The target was an RNA 3'-terminal phosphate cyclase domain-containing protein from lamiids, possibly just one domain of it.

Target sequence: MGKVSYMKLKGSQNLRLRLLIATLSSKSIIVEDICADSTWPGLCPHEVSFLRLLEKVCDDCVVEINETGTKLKYKPGIIMGGRHLVHDCGVTRSISYFLEPLIVLGLFGKKPLAIRLKGNNFILMLVEVE

Starting design, a 93-residue minibinder: MSEKEEKIAEKIIKILRKRPSDGKRDYIAYLIMIDYVQELLENEELLELLDPEFVRLIIRIIRKRAFISGGGLSEDEEELVEKLEEVLEKKEQ

Folding the sequences together gives this model.
């Protein structure tokens, strides 16, 4: 009877913002043709890392990525937050790429979010929002 | 990684380490939210994805900030609210 509706999006543009808005709006999305015309098709390492971060801060989210990284199916979860979370952001983008959306997500979380971010400069950070 | 990105990250980390007051932390989050809303308003695809209840919440946050500051909405904030209200009208048709 009630079914999850997936909005189809194409390409790699604005992926961070798409994921942020989808999460905040509780809207499921399918992103296809991610960098499909590139020499290196599919999600970049920092984009995969951001998806892993979303999995840590959201309860019941589902992330499905095909073998080539060119198709992403994302069902947002509930922003629950938590304490003692640690995320390795990787080395391809600065911690600010991950921090900016986290600050916004923390505004809407049900619990305080305390997370340490490890990055290419080994910068650790704690974000708490009540 | 660019020098600009490192300076921004370093600045944010310094602010958070000092555990700023709720008001200062909320203002930083507000500014980031405003930047995202401005980018969102230039993208029809993202506007289509946007939930109307979240649009109402954004408008409420902007108006609450203006009320608390005592100065009312700035010209930029008035323009954003007007555009967001147009988005709501389209979604509720």
């Amino acid at each position: 009877m009630g079914k999850v509706s997936y909005m189809k999006l194409k390409g790699s543009q604005n992926l961070r913002l798409r994921l942020l808005i989808a999460t905040l709006s509780s809207k499921s999305i399918i992103v296809e043709d991610i960098c499909a015309d590139s020499t290196w098709p599919g999600l970049c390492p920092h984009e995969v890392s951001f998806l892993r971060l979303l999995e840590k801060v959201c309860d019941d989210c589902v992330v499905e990525i095909n073998e080539t990284g060119t198709k992403l199916k994302y069902k947002p979860g509930i922003i629950m937050g938590g304490r003692h979370l640690v995320h390795d952001c990787g080395v391809t983008r600065s911690i600010s790429y991950f921090l900016e959306p986290l600050i916004v997500l923390g505004l809407f979380g049900k619990k305080p979010l305390a997370i340490r971010l490890k990055g290419n400069n080994f910068i650790l950070m704690l974000v708490e929002v009540e | 990684m660019s020098e600009k990105e490192e300076k921004i990250a370093e600045k944010i980390i310094k602010i958070l380490r000092k555990r700023p007051s709720d008001g200062k932390r909320d203002y930083i989050a507000y500014l980031i939210m405003i930047d995202y809303v401005q980018e969102l308003l230039e993208n029809e695809e993202l506007l289509e994805l946007l939930d109307p209840e979240f649009v109402r919440l954004i408008i409420r946050i902007i108006r609450k900030r203006a009320f608390i500051s005592g100065g009312g909405l700035s010209e930029d904030e008035e323009e954003l609210v007007e555009k967001l209200e147009e988005v709501l009208e389209k979604k509720e048709q």

The site centered on target helices bearing the hydrophobic Leu17, Leu20, Ile21, Leu24, Ile103, Val104, Leu107 and Phe108, bordered by polar residues such as Arg18, Ser25 and Glu100. All structures and effects on binding were computed, with a structure prediction model judging each interface, and nothing was measured. Every change was made to the binder's best version so far, called the reference.

## Trial 1

Consider arginine 25 to leucine with leucine 40 to lysine, which together worsened predicted binding. In the binder's second helix, Arg25 had grazed target Glu128, and Leu40 had grazed target Leu17 and Ile21. The variant could not be placed reliably. A charge beside hydrophobic residues may have been costly, but neither change was tested alone.

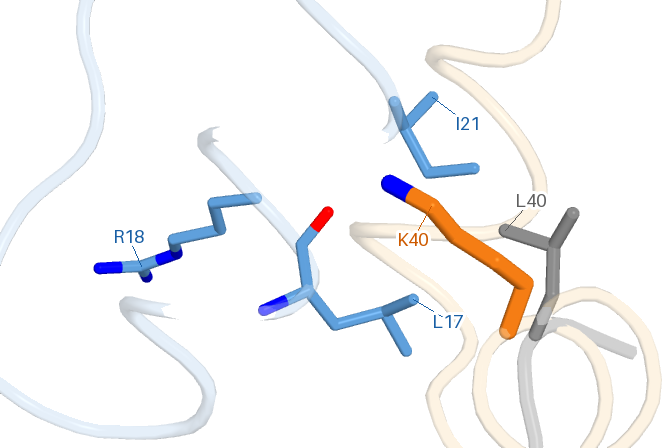
Leucine 40 to lysine, overlaid on the earlier pose near target Leu17, Arg18 and Ile21, with the old side chain gray, the new one orange and target residues blue. Here and below, any dashes link polar atoms that lie close in one sampled model; a bond that most other predictions lack is treated as absent in the text.

## Trial 2

With aspartate 51 changed to serine, modelled binding appeared enhanced, and this became the reference. Both versions of this loop residue rested against target Ser25 and made a backbone hydrogen bond to it. A small, neutral side chain may have suited such close quarters better. The gain came despite losing the salt bridge from binder Arg19 to target Glu128.

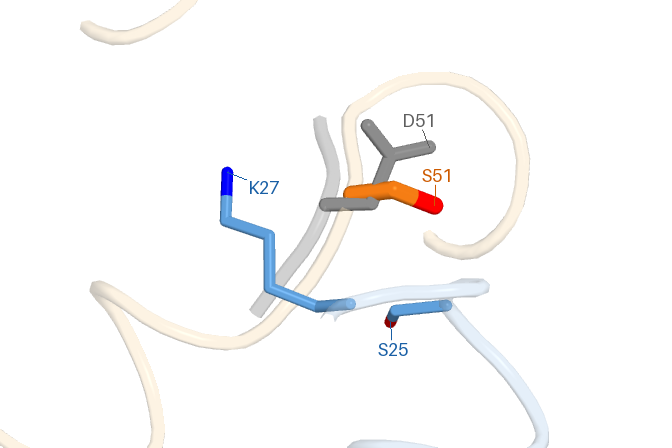
Aspartate 51 to serine, with target Ser25 and Lys27.

## Trial 3

Isoleucine 12 to valine improved predicted affinity and was carried forward. In the first helix, Ile12 had leaned on target Leu99, whereas the shorter valine made no consistent contact. Binder Glu6 also lost its hydrogen bond to target Asn121. These losses did not explain the improvement.

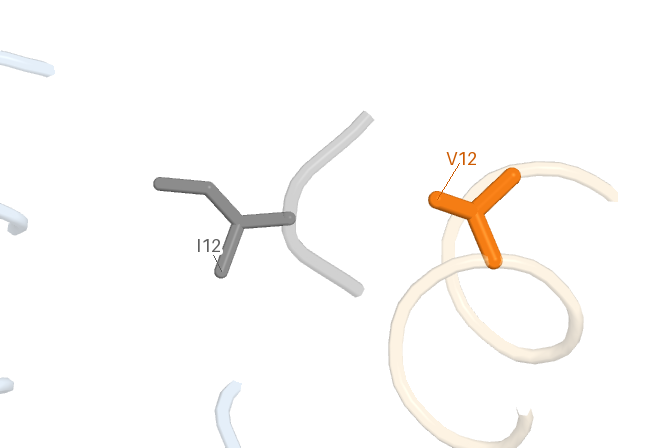
Isoleucine 12 to valine, with the old binder overlaid on the new pose and no target residue close enough to draw.

## Trial 4

The variant carrying glutamate 45 to isoleucine fell far below the reference in predicted binding. From the third helix, Glu45 had lain against target Leu9 and formed a salt bridge with target Arg18. Isoleucine could not supply that charge pairing, which may be why no dependable pose emerged.

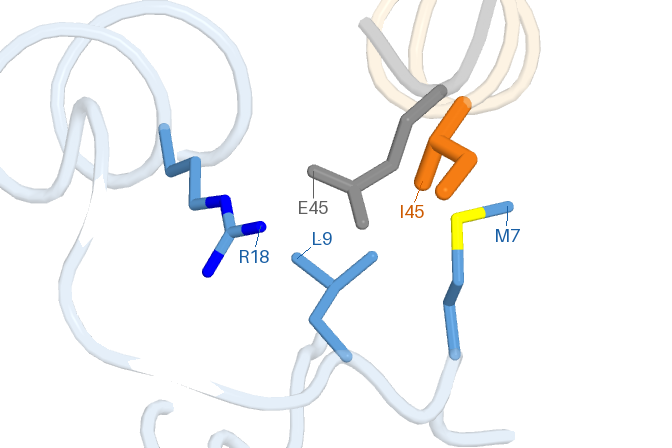
Glutamate 45 to isoleucine, with target Met7, Leu9 and Arg18.

## Trial 5

Consider serine 51 to arginine, which sharply worsened predicted binding. Ser51 had sat against target Ser25, held by a backbone hydrogen bond, but the variant's placement was uncertain. A long, positive side chain probably fitted this close approach poorly.

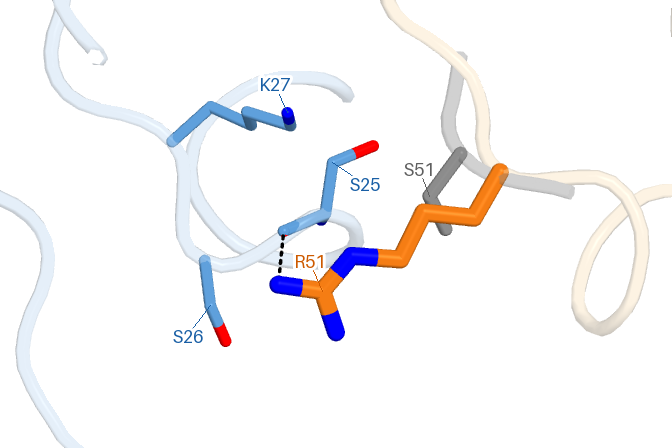
Serine 51 to arginine, with target Ser25, Ser26 and Lys27.

## Trial 6

In the presence of alanine 29 to isoleucine, modelled binding appeared greatly diminished. Ala29, in the second helix, had touched target Leu107, and isoleucine reached target Ile103 as well. Extra hydrophobic contact was therefore no guarantee of progress. The branched side chain may have crowded helices that needed to lie close together.

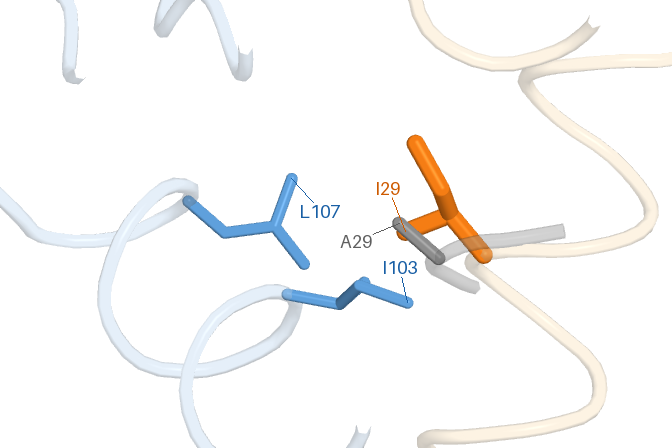
Alanine 29 to isoleucine, with target Ile103 and Leu107.

## Trial 7

Glutamate 39 to methionine lowered predicted affinity. Both side chains lay against target Leu17 from the second helix, so the contacts gave no clear reason. Glutamate can touch a leucine with its carbon stem while keeping its charged tip in water, which may have suited this spot.

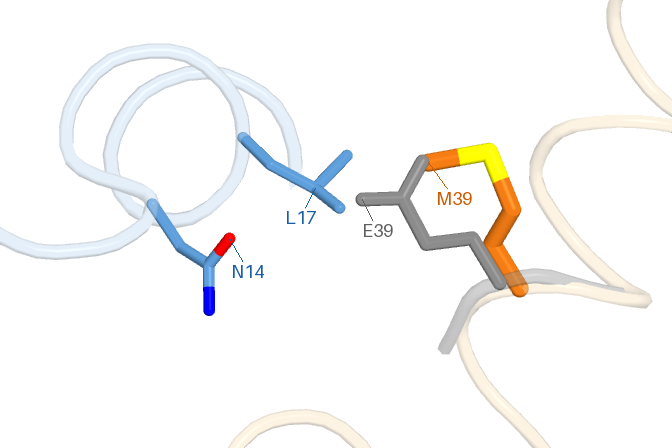
Glutamate 39 to methionine, with target Asn14 and Leu17.

## Trial 8

Combining alanine 29 to methionine with leucine 40 to proline left the design far behind the reference in predicted binding. Ala29 had met target Leu107, and Leu40 target Ile21; afterward, no pose was trustworthy. Methionine added bulk, as isoleucine had, while proline tends to break helices. Either could have been responsible.

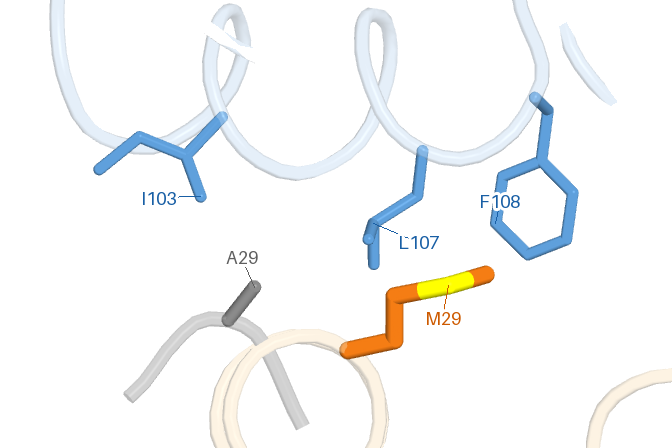
Alanine 29 to methionine, overlaid on the earlier pose near target Ile103, Leu107 and Phe108.

## Trial 9

Consider glutamate 6 to proline with glutamate 48 to isoleucine, a pair that weakened predicted binding. Loop residue Glu6 had lacked a stable contact, and proline only brushed target Glu100. In the third helix, Ile48 touched target Met7 as glutamate had.

The pose shifted: binder Leu49 gained a backbone hydrogen bond to target Ser25 but left target Ala22 and Ile29, and binder Glu45 left target Leu9. That looser packing may have mattered, though it could not be assigned to either change.

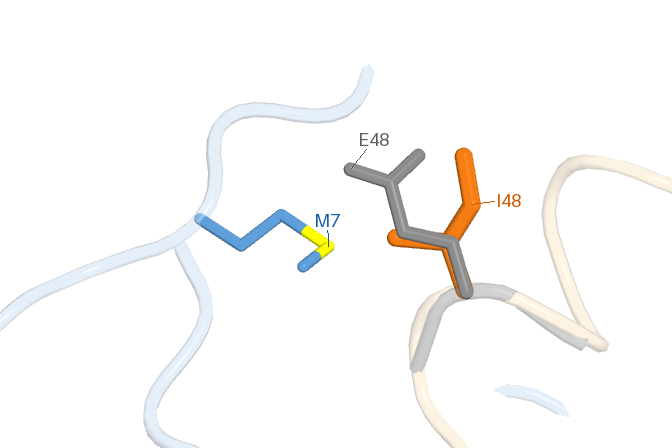
Glutamate 48 to isoleucine, with target Met7.

## Trial 10

With glutamate 6 changed to valine, modelled binding appeared much diminished. Neither residue held a lasting contact with the target, so the contacts left the drop unexplained. A hydrophobic side chain may have been unwelcome in this highly charged stretch of the binder.

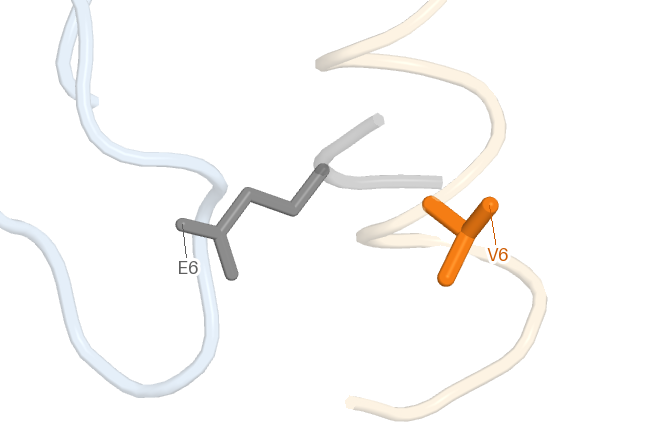
Glutamate 6 to valine, with the old binder overlaid on the new pose and no target residue within drawing range.

## Trial 11

Alanine 9 to leucine reduced predicted affinity. This loop position had no consistent target contact before or after. The larger hydrophobic side chain thus found no steady partner, though why it did worse was unclear.

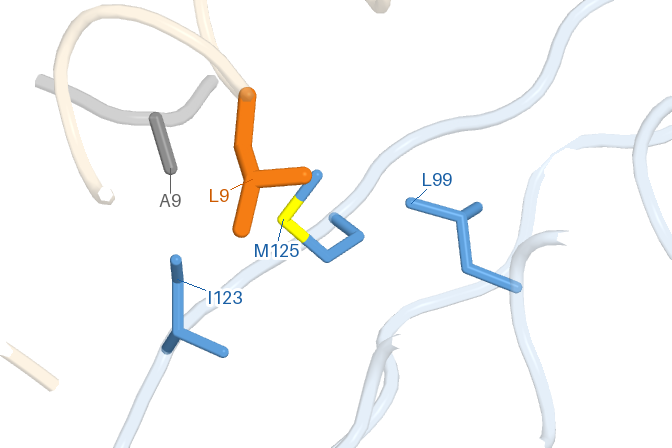
Alanine 9 to leucine, with the old binder overlaid on the new pose near target Leu99, Ile123 and Met125.

## Trial 12

The pairing of glutamate 6 to glutamine and arginine 17 to histidine greatly underperformed the reference in predicted binding. Neither the loop position nor the first-helix position engaged the target steadily in either design. Both changes removed a charge and might have disturbed the binder itself, but the contacts offered no explanation.

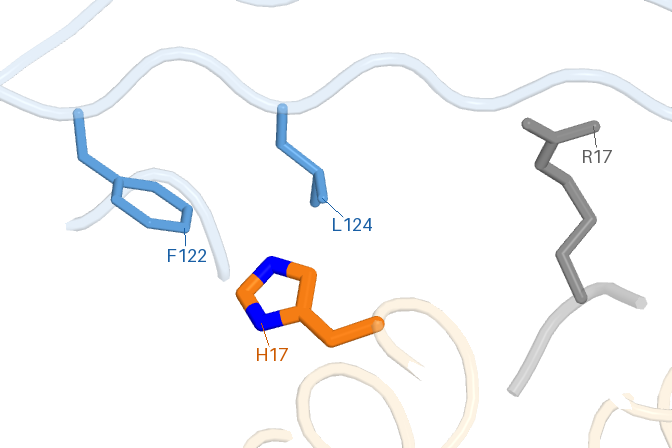
Arginine 17 to histidine, with the old binder overlaid on the new pose near target Phe122 and Leu124.

## Trial 13

Consider serine 51 to threonine with leucine 57 to methionine, which made predicted binding far worse. Ser51 had bonded through the backbone to target Ser25, and Leu57, in the fourth helix, had rested on target Phe108. The variant had no convincing pose. Threonine's extra methyl may have crowded the loop, or flexible methionine may have packed less well.

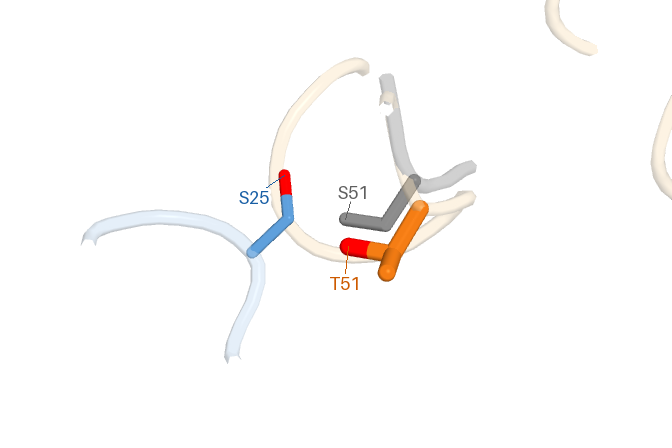
Serine 51 to threonine, with target Ser25.

## Trial 14

In the presence of aspartate 26 to arginine and phenylalanine 54 to leucine, modelled binding appeared enhanced, and both entered the reference. In the second helix, Asp26 had made no regular contact, while arginine skimmed target Leu107, Val127 and Val129. In the fourth, Leu54 kept phenylalanine's contacts with target Leu24 and Phe108 and added target Ser25.

Elsewhere, binder Leu16 gained contact with target Leu99, binder Ala29 reached target Ile103, and binder Leu49 formed a backbone hydrogen bond to target Ser25. Binder Tyr36 and Leu49 lost touch with target Glu100 and Ile29, respectively. The smaller leucine may have allowed closer seating, but the credit belonged to the pair.

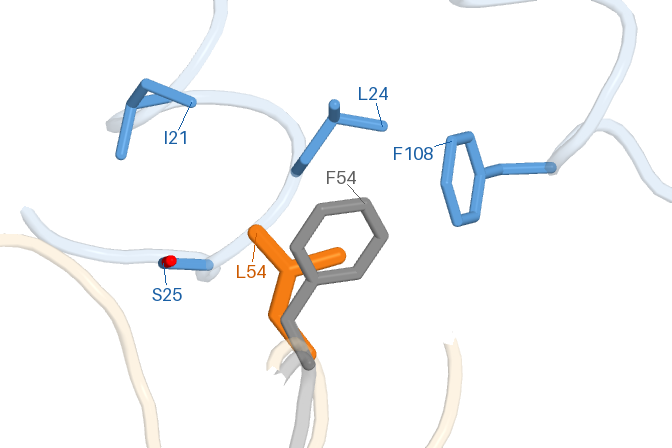
Phenylalanine 54 to leucine, with target Ile21, Leu24, Ser25 and Phe108.

## Trial 15

Alanine 9 to serine raised predicted affinity and was kept. Alanine had lightly touched target Ser96 and Glu100, whereas serine had no steady contact. However, binder Glu6 now formed a salt bridge with target Arg93 and packed against target Ser96, although binder Glu3 approached the like-charged target Glu47. A small polar residue may have helped indirectly by repositioning the loop, consistent with leucine's poorer showing here.

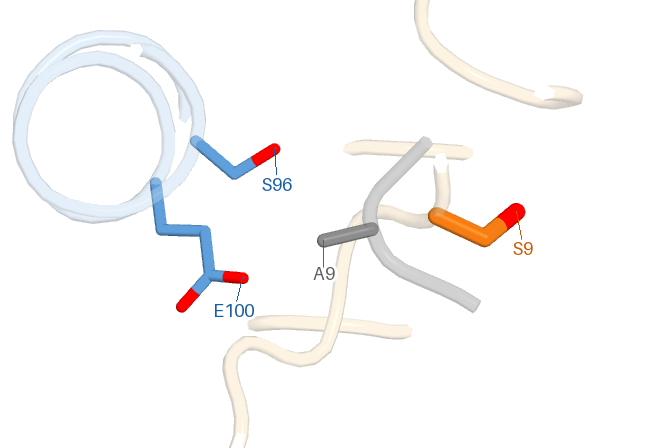
Alanine 9 to serine, with target Ser96 and Glu100.

## Trial 16

Together, glutamate 45 to aspartate and isoleucine 58 to threonine trailed the reference badly in predicted binding. Asp45 preserved both the contact with target Leu9 and the salt bridge to target Arg18. In the fourth helix, Thr58 lost isoleucine's contact with target Phe108.

The pose moved, bringing binder Val12 onto target Ile103, placing binder Asp35 near the like-charged target Glu100, and parting binder Glu6 from target Arg93 and Ser96. Lost hydrophobic packing at position 58 was a plausible cause, but was not isolated.

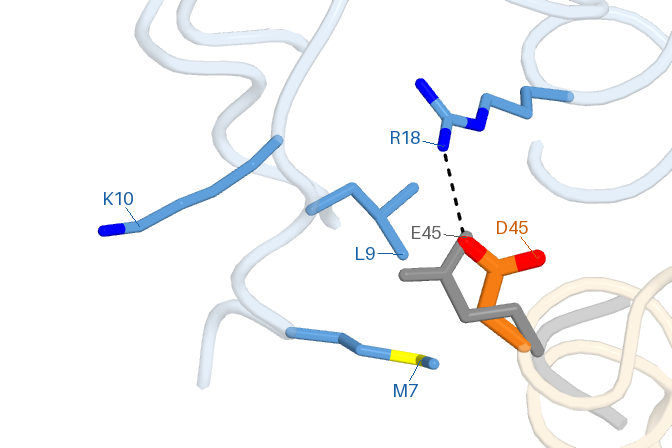
Glutamate 45 to aspartate, with target Met7, Leu9, Lys10 and Arg18.

## Trial 17

Consider tyrosine 36 to glutamate, which worsened predicted binding. From the second helix, the ring had spanned target Leu17, Leu20, Glu100 and Val104. Glutamate still touched target Leu17 and gained a salt bridge to target Arg16, but sat near the negative target Glu100. That bridge, and new contacts from binder Arg25 and Tyr30, apparently could not offset the repulsion and lost packing.

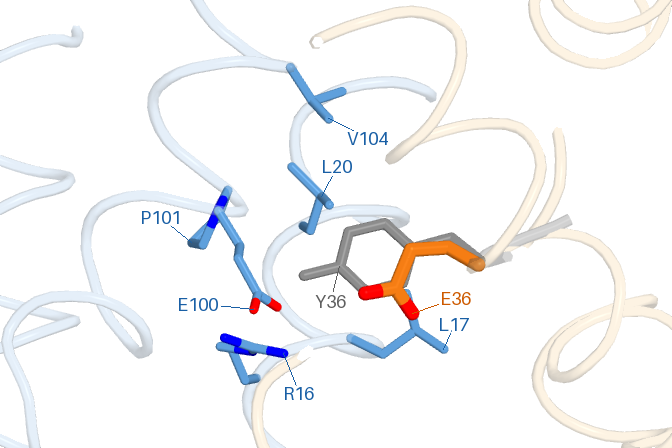
Tyrosine 36 to glutamate, with target Arg16, Leu17, Leu20, Glu100, Pro101 and Val104.

## Trial 18

With isoleucine 34 changed to leucine, modelled binding appeared essentially unaffected, and the reference stayed as it was. Neither side chain consistently reached the target from the second helix, and their similar size and chemistry probably made the exchange easy to absorb.

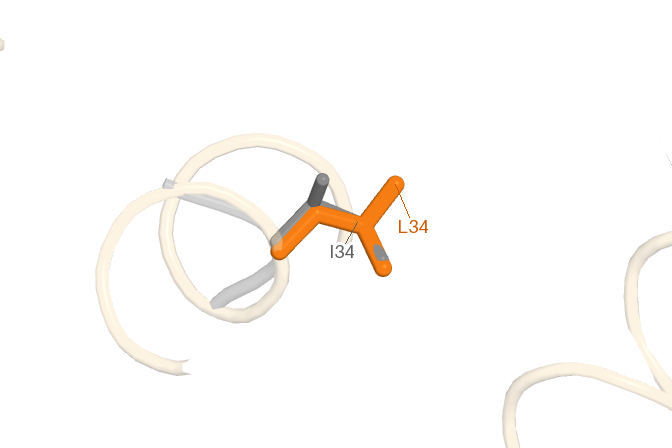
Isoleucine 34 to leucine, with no target residue near enough to show.

## Trial 19

Tyrosine 36 to aspartate with isoleucine 58 to threonine cut predicted affinity severely. Asp36 merely grazed target Leu17, in place of tyrosine's broad coverage, and Thr58 again lost target Phe108. The binder adopted a different pose, plausibly because two hydrophobic supports had gone at once.

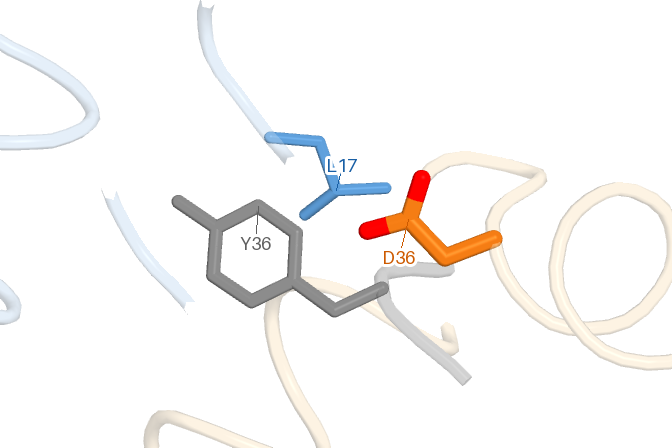
Tyrosine 36 to aspartate, with the old binder overlaid on the new pose near target Leu17.

## The final design

The best design came from trial 15. It carried alanine 9 to serine, isoleucine 12 to valine, aspartate 26 to arginine, aspartate 51 to serine and phenylalanine 54 to leucine. Its interface was confidently modelled, and its predicted binding was far better than the starting design's.

Final sequence: MSEKEEKISEKVIKILRKRPSDGKRRYIAYLIMIDYVQELLENEELLELLSPELVRLIIRIIRKRAFISGGGLSEDEEELVEKLEEVLEKKEQ

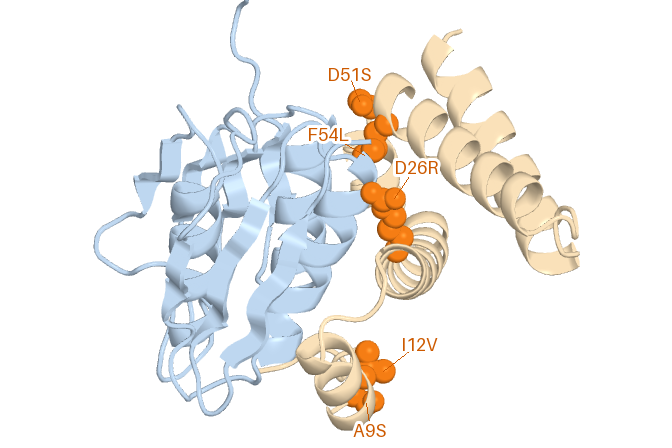
The whole final complex, with the target pale blue, the binder pale orange and side chains that differ from the start as orange spheres.

## What the target wanted

The predictions favored a closely fitted hydrophobic face. Binder Ile32, Met33 and the broad ring of Tyr36 covered target Val104, while binder Leu40, Leu49 and Leu50 met target Ile21. Binder Leu54, Leu57, Ile58 and Ile61 gathered around target Phe108. Small residues were preferred at binder positions 29, facing target Ile103 and Leu107, and 51, where serine hydrogen-bonded to target Ser25.

Around that face, the predictions favored glutamate at binder positions 6 and 45, paired with target Arg93 and Arg18, along with glutamate at 39 and a small polar residue at 9. They disfavored added bulk at binder positions 9, 29 and 51, an acid at 36, and hydrophobic replacements for those glutamates. Replacing binder Leu40 or Ile58 also looked risky, although both were tested only alongside other changes.